# Nanobody mutants against a peptidase A2 domain-containing protein

Target, a peptidase A2 domain-containing protein from unclassified Candidatus Omnitrophota: MTLLRIPYCQISTSQLPFQKHKNLPFLKVGLQNHNSQAVKLVAFIDTGAQWCLFSKSYAKILGIHDYKSGVPILISGIGGNVPQNTAYFHDLTLAIFNDQKHPNYKDAVKIDTKVGFLEKDIGVAGILGVYGFLDHFKFIANIPQQYFEIEYLF

Starting nanobody, numbered sequentially along the chain: QVQLVESGGGLVQAGGSLRLSCAASGFTDDPMSMAWYRQAPGKEREWVAAIETRSGSTRYADSVKGRFTISRDNAKNTVYLQMNSLKPEDTAVYYCNVRALSLATGRENYWGQGTQVTVSA

This is the structural model for those sequences.
């Protein structure tokens, strides 16, 4: 089992308009459809999200020509009055890199899971939720010292 | 509806080998991972090995690395555990575990009835 300690310090990608939100737990991960169809991205760990959700822009890179070919699930905010967003679910592999600075698929923790591609963009590359991500990890937030830790558990 | 049927257990001398099988059927959604657990008398159930069904990625408990191999027949939803260089401390009831994700109900976790493995000195 590998314990990762990761600073809350912002990890920048060119696709993240919310880089202004510096105290969030971002994790570099891989999405993989098949061995040759993969993408690396920085995703937000959200203990309040049921599912892992990603920008639809990644679907074609992963060889999914129409992201809407997945199973549609309605995603709504608190109270139900927020404009609705639909996620289209696909079976993919989530890769958690042991080395966050030099990601390597060879030694990554790989989790076969269901992920949703969002119809409406939400300003993040991805969200890592409970089912298919957090349900595999012990997650510790240390806000005063500005790091989080994850440890892969069975 | 969901059925997990283990087979292949038995009595074997230390240093010997056994191959366990678990046939899984009755799933609405394909399983995400398959695993073997074991429970020795007087001890808690412990994880032994796992395989991710789509990627084929495998993981092993430290106590069995290099001796046990988990594998899967993609066509049949059958998972195997090849156990080599068996030791008396491997004596346990071995359980098949299957995990699935359902978009309707979330994480689903199924267990077989177990198969006895006894390793004599």
């Amino acid at each position: 089992m590998t314990l990762l300690r990761i600073p809350y310090c912002q990890i920048s990608t060119s696709q993240l308009p919310f880089q202004k939100h510096k105290n969030l737990p971002f994790l570099k991960v891989g999405l993989q459809n098949h061995n040759s169809q993969a993408v690396k991205l920085v995703a937000f760990i959200d203990t309040g999200a049921q599912w892992c959700l990603f920008s639809k822009s990644y679907a074609k890179i992963l060889g999914i020509h129409d992201y809407k070919s997945g199973v549609p699930i309605l995603i709504s905010g608190i109270g139900g009055n927020v404009p609705q967003n639909t996620a289209y679910f696909h079976d993919l592999t989530l890769a958690i890199f042991n080395d966050q600075k030099h990601p390597n698929y060879k030694d990554a923790v790989k989790i076969d899971t269901k992920v949703g591609f969002l119809e409406k963009d939400i300003g993040v590359a991805g969200i890592l939720g409970v089912y298919g991500f957090l349900d595999h990890f012990k997650f510790i937030a240390n806000i005063p010292q500005q790091y989080f830790e994850i440890e892969y558990l069975f | 509806q969901v059925q997990l049927v283990e087979s292949g257990g038995g009595l074997v001398q230390a240093g010997g080998s056994l191959r366990l099988s678990c046939a899984a059927s009755g799933f609405t959604d394909d399983p995400m991972s398959m695993a073997w657990y074991r429970q020795a008398p007087g001890k808690e159930r412990e994880w032994v090995a796992a395989i991710e069904t789509r990627s084929g990625s495998t993981r092993y408990a430290d106590s069995v690395k290099g001796r046990f191999t988990i594998s899967r027949d993609n066509a049949k939803n059958t998972v195997y555990l090849q156990m080599n260089s068996l030791k008396p401390e491997d004596t346990a009831v071995y359980y098949c575990n299957v995990r699935a994700l359902s978009l309707a109900t979330g994480r689903e976790n199924y267990w077989g009835q177990g198969t006895q493995v006894t390793v004599s000195a």

All structures and outcomes here were computed, and none was confirmed by experiment.

## 1. S57T and L101F

In the binder, S57 (CDR2) lay against target K110, and L101 (CDR3) against target T113 and K114. The calculation disfavored the mutant. T57 kept its contact and F101 additionally reached target W51 and Y131, but binder R107 lost Y131. The ring may have crowded out its neighbor.

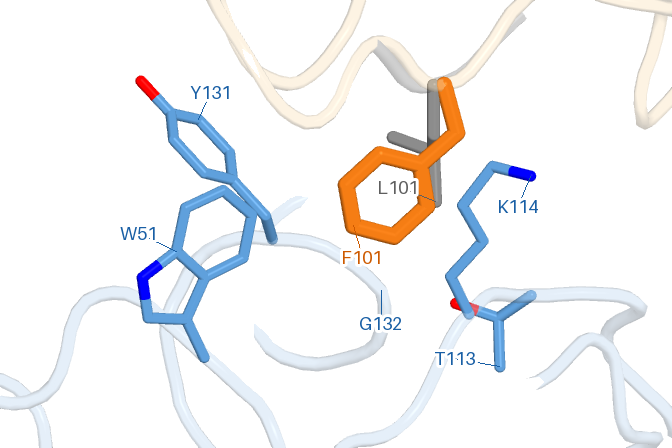
L101F near target W51, T113, K114 and Y131, with old side chains gray, new ones orange and target residues blue. These views use one predicted model apiece and draw its polar contacts as dashes; the discussion ignores those that don't recur across predictions.

## 2. R54N and S55K

Both CDR2 residues hydrogen-bonded to target D112, and R54 also bonded to target N33 and the D91 backbone. This mutant was a far poorer predicted binder, with no reliable placement on the target. Asparagine may have lacked arginine's reach, or lysine may have been unable to replace serine's short-range bond.

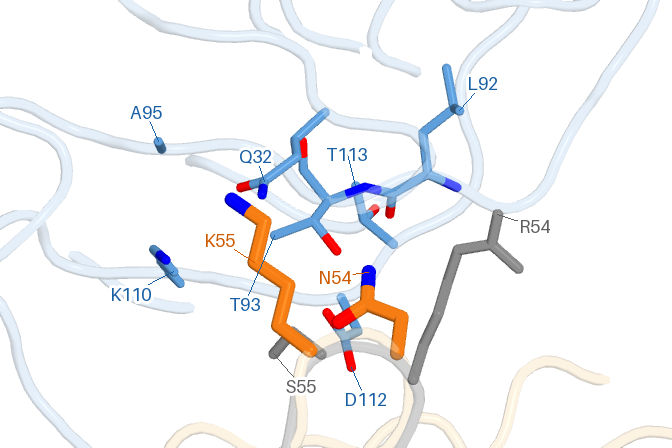
R54N and S55K overlaid on the lead's pose, near target T93, K110 and D112.

## 3. D30S and E52K

Binder D30 (CDR1) had no stable contact, while E52 (CDR2) bonded to the backbone of target D112, close to its like charge. The pair was disfavored by the calculation. K52 reached target H136 and F154 instead, and binder D29 paired with target K114, but binder W47 and S57 lost their contacts. The long lysine possibly displaced more than it contributed.

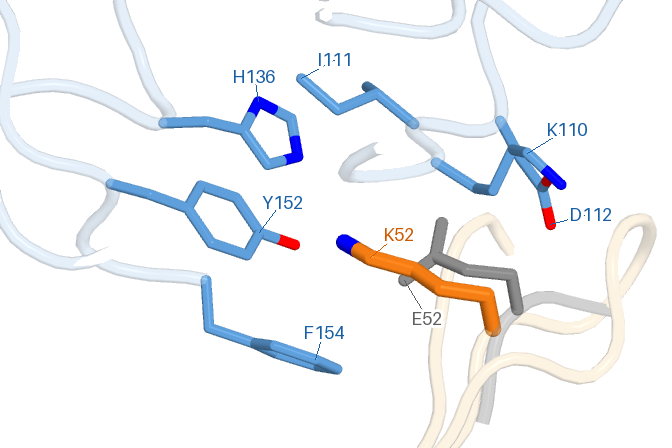
E52K near target D112, H136 and F154.

## 4. L101P, S102T and R107K

In CDR3, L101 rested on target T113 and K114, S102 grazed target W51, and R107 touched target Y131 and formed a salt bridge with D135. The calculation strongly disfavored this mutant and could not dock it convincingly. Proline may have distorted the loop, or lysine may have substituted poorly for arginine.

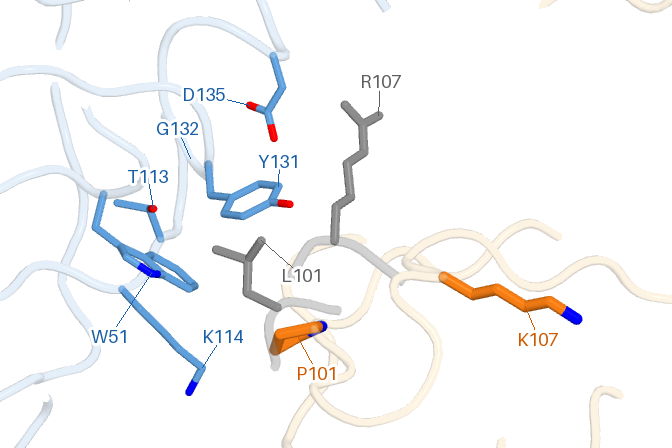
R107K and L101P overlaid on the lead's pose, near target K114, Y131 and D135.

## 5. R54E and G106Q

Binder R54 lay against target D91 and D112, and G106 (CDR3) brushed target Y131. The result was a much poorer predicted binder whose position was uncertain. Glutamate beside two aspartates would probably be repelled, although losing glycine's flexibility could also have mattered.

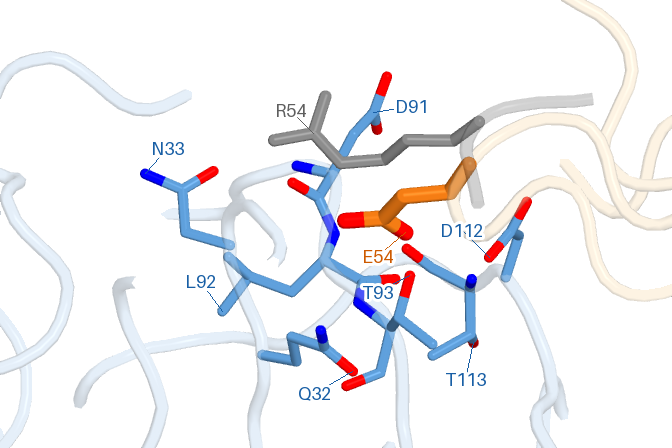
R54E overlaid on the lead's pose, near target N33, D91 and D112.

## 6. R59H and L103T

Binder R59 (CDR2) leaned on target Y152 and F154, while L103 (CDR3) nestled among target W51, V71, I73, F89 and K114. The mutant was heavily disfavored by the calculation, and no dependable pose emerged. Small, polar threonine likely suited that mostly hydrophobic pocket poorly, though H59 may have contributed.

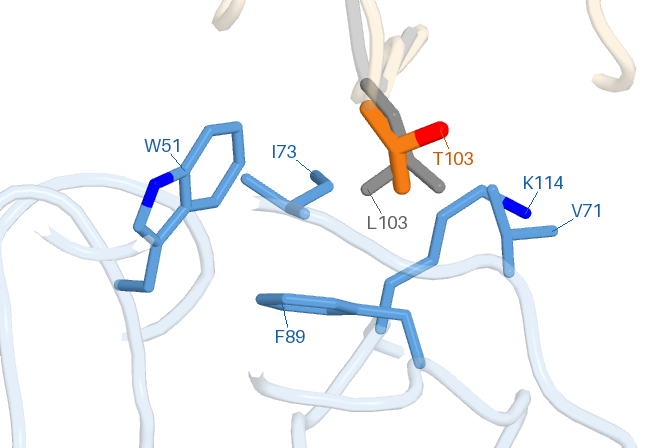
L103T among target W51, V71, I73, F89 and K114.

## 7. S33A, S102D and T105R

Binder S33 (CDR1) had no consistent partner, and in CDR3, S102 and T105 only skimmed target W51 and Y131, respectively. This mutant was a better predicted binder and became the current lead. A33 lightly touched target F154, D102 stayed marginal, and R105 made no lasting contact. Binder R99 newly met target H136. These contacts did not clearly explain the gain.

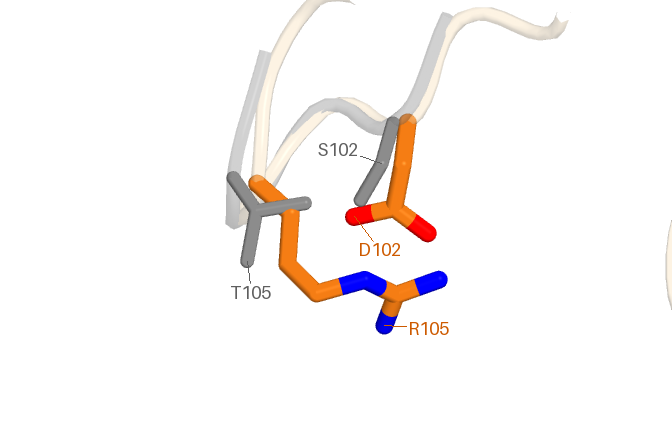
S102D and T105R, with no target residue close enough to draw.

## 8. R59K, L103I and G106L

In the current lead, R59 touched target V109 and Y152, L103 filled its pocket, and G106 grazed target Y131. The calculation strongly disfavored the combination, leaving the binding mode unresolved. The pocket may need leucine's shape as well as its hydrophobicity, but either accompanying mutation could have been responsible.

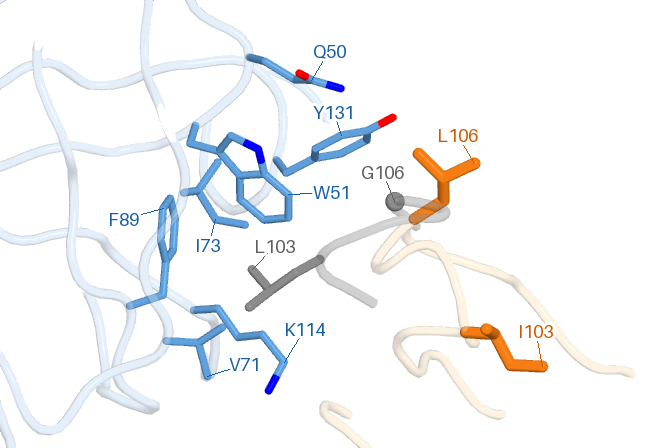
L103I and G106L overlaid on the lead's pose, near target W51, F89 and Y131.

## 9. R54E and L103P

Binder R54 bonded to target N33 and lay along D91, L92 and D112, while L103 sat by target W51 and F89. A far poorer predicted binder resulted, without a credible pose. Charge repulsion at 54 and an underfilled pocket at 103 were both plausible causes.

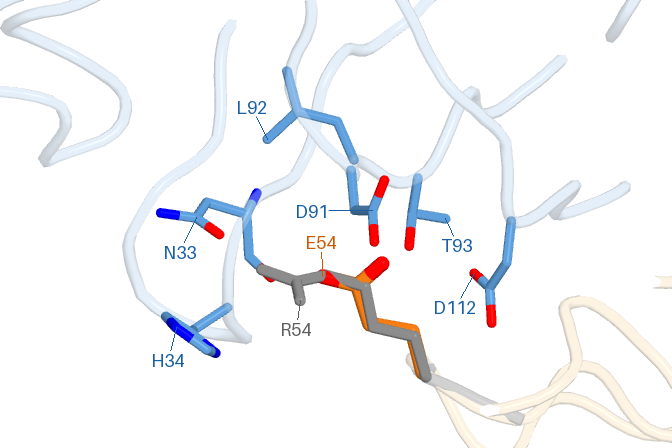
R54E overlaid on the lead's pose, near target D91, L92 and D112.

## 10. S57T and G106P

Binder S57 contacted target K110, and G106 lay at the edge of target Y131. The mutant was sharply disfavored by the calculation and found no settled position. Because T57 had kept its contact in mutant 1, suspicion fell on proline restricting the CDR3 backbone.

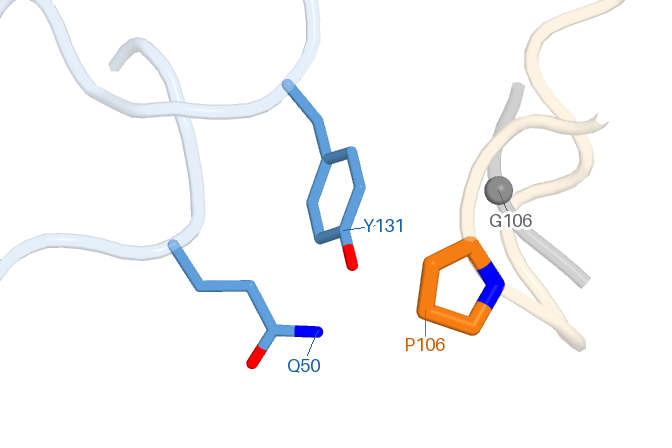
G106P near target Q50 and Y131.

## 11. L101V and R107H

Binder L101 now spanned target W51, T113, K114 and Y131, and R107 held its salt bridge to target D135. This was a much poorer predicted binder. V101 lost T113 and Y131, while H107 still hydrogen-bonded to D135 but lost the salt bridge and backbone bond. Both replacements were probably too short, and histidine is also largely uncharged.

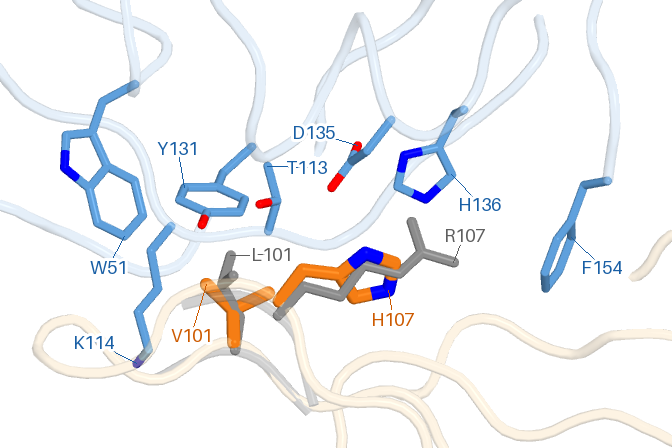
R107H and L101V near target W51, K114, Y131 and D135.

## 12. G106A and R107L

Binder G106 barely reached target Y131, whereas R107 lay against it and bonded to target D135. The calculation heavily disfavored the pair and gave no trustworthy arrangement. Leucine cannot form a salt bridge, which likely mattered, and alanine may have constrained the loop.

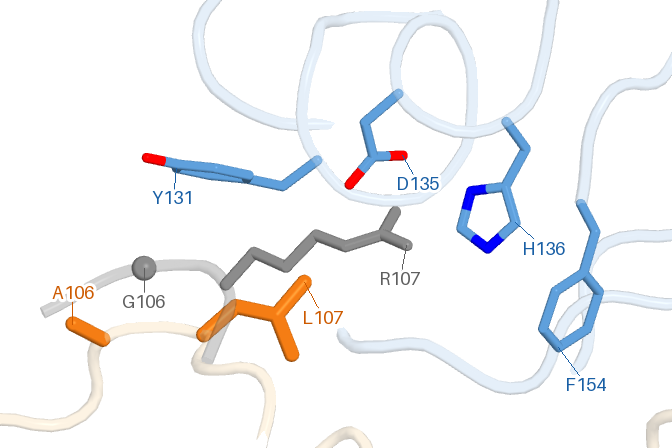
R107L and G106A overlaid on the lead's pose, near target Y131 and D135.

## 13. E52G and R54L

Binder E52 bonded to the backbone of target D112 despite their like charges, and R54 bonded to target N33 and D112. The calculation favored this mutant, making it the current lead.

G52 hardly touched D112. L54 gave up N33 but kept the packing on target D91, L92 and D112 and the backbone bond to D112. Binder R99 shifted from target H136 to F154, and R107's salt bridge dropped out. Glycine may have relieved repulsion without lysine's bulk, while leucine perhaps stood in for arginine's nonpolar stem.

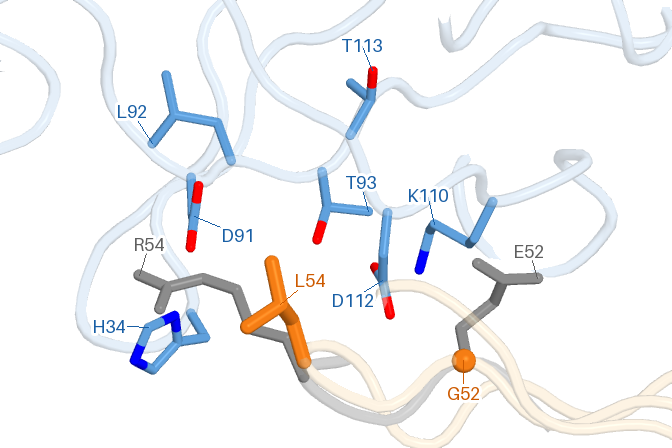
R54L and E52G near target D91, L92 and D112.

## 14. E108L and N109D

Neither of these CDR3 residues made steady contact with the target. The mutant was a better predicted binder and took over as the current lead. The new side chains also stayed clear, but binder D30 gained a salt bridge to target K114, despite approaching D91, and binder R59 touched target V109. The benefit was presumably indirect, perhaps through loop positioning.

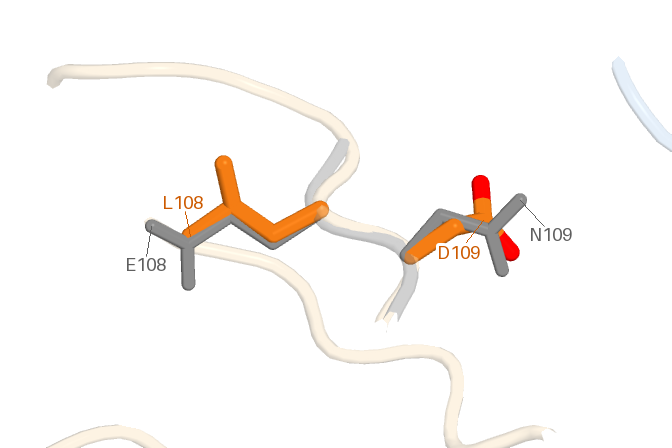
E108L and N109D, with no target residue within drawing range.

## 15. G106P and R107V

Binder G106 brushed target W51 and Y131, and R107 once more formed a salt bridge with target D135. The mutant was strongly disfavored by the calculation. Both new residues lay against Y131, but the bonds to D135 vanished, and binder D30 and M32 lost target K114. Nonpolar contact apparently could not replace the charge pair, and proline may have shifted the loop.

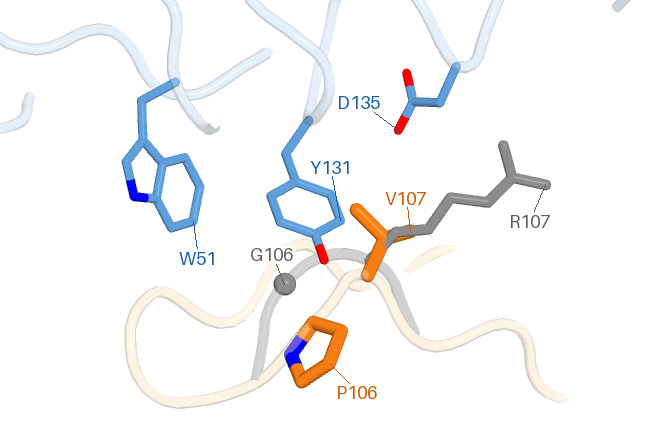
R107V and G106P near target W51, Y131 and D135.

## The final design and what the target wants

Mutant 14 was best overall, carrying S33A, E52G, R54L, S102D, T105R, E108L and N109D. It was a far better predicted binder than the start, with a confidently modelled interface.

Final sequence: QVQLVESGGGLVQAGGSLRLSCAASGFTDDPMAMAWYRQAPGKEREWVAAIGTLSGSTRYADSVKGRFTISRDNAKNTVYLQMNSLKPEDTAVYYCNVRALDLARGRLDYWGQGTQVTVSA

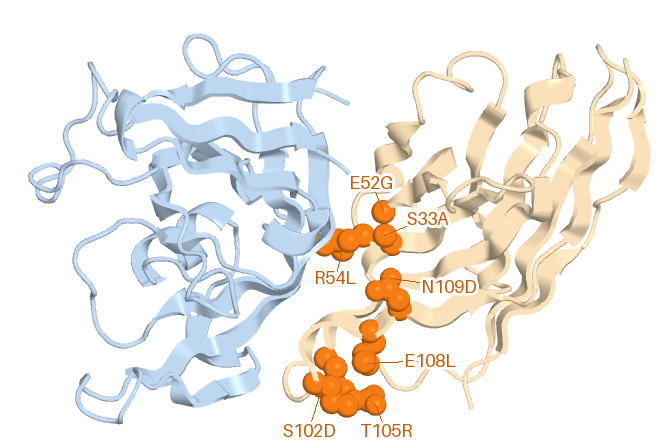
The final complex, with the target pale blue, the binder pale orange and side chains differing from the start as orange spheres.

Since mutations always came in groups, individual preferences remained inferences. In CDR3, the predictions favored leucine at 103 for the pocket around target W51, V71, I73 and F89, leucine at 101 beside target K114 and Y131, flexible glycine at 106, and arginine at 107 against target D135.

In CDR2, they favored glycine at 52 together with leucine at 54, while retaining the hydrogen bonds from binder residues 53 to 55, including the S55 hydroxyl, to target D112. Elsewhere in the final model, binder A33, A35, Y37, W47, A50 and R99 surrounded target F154, binder R59 lay on target V109 and Y152, and binder D30 paired with target K114.

The predictions argued against acidic side chains near target D91 and D112 at binder positions 52 and 54, lysine at 52, prolines at the tested CDR3 positions, and replacing L101, L103, G106 or R107, even conservatively.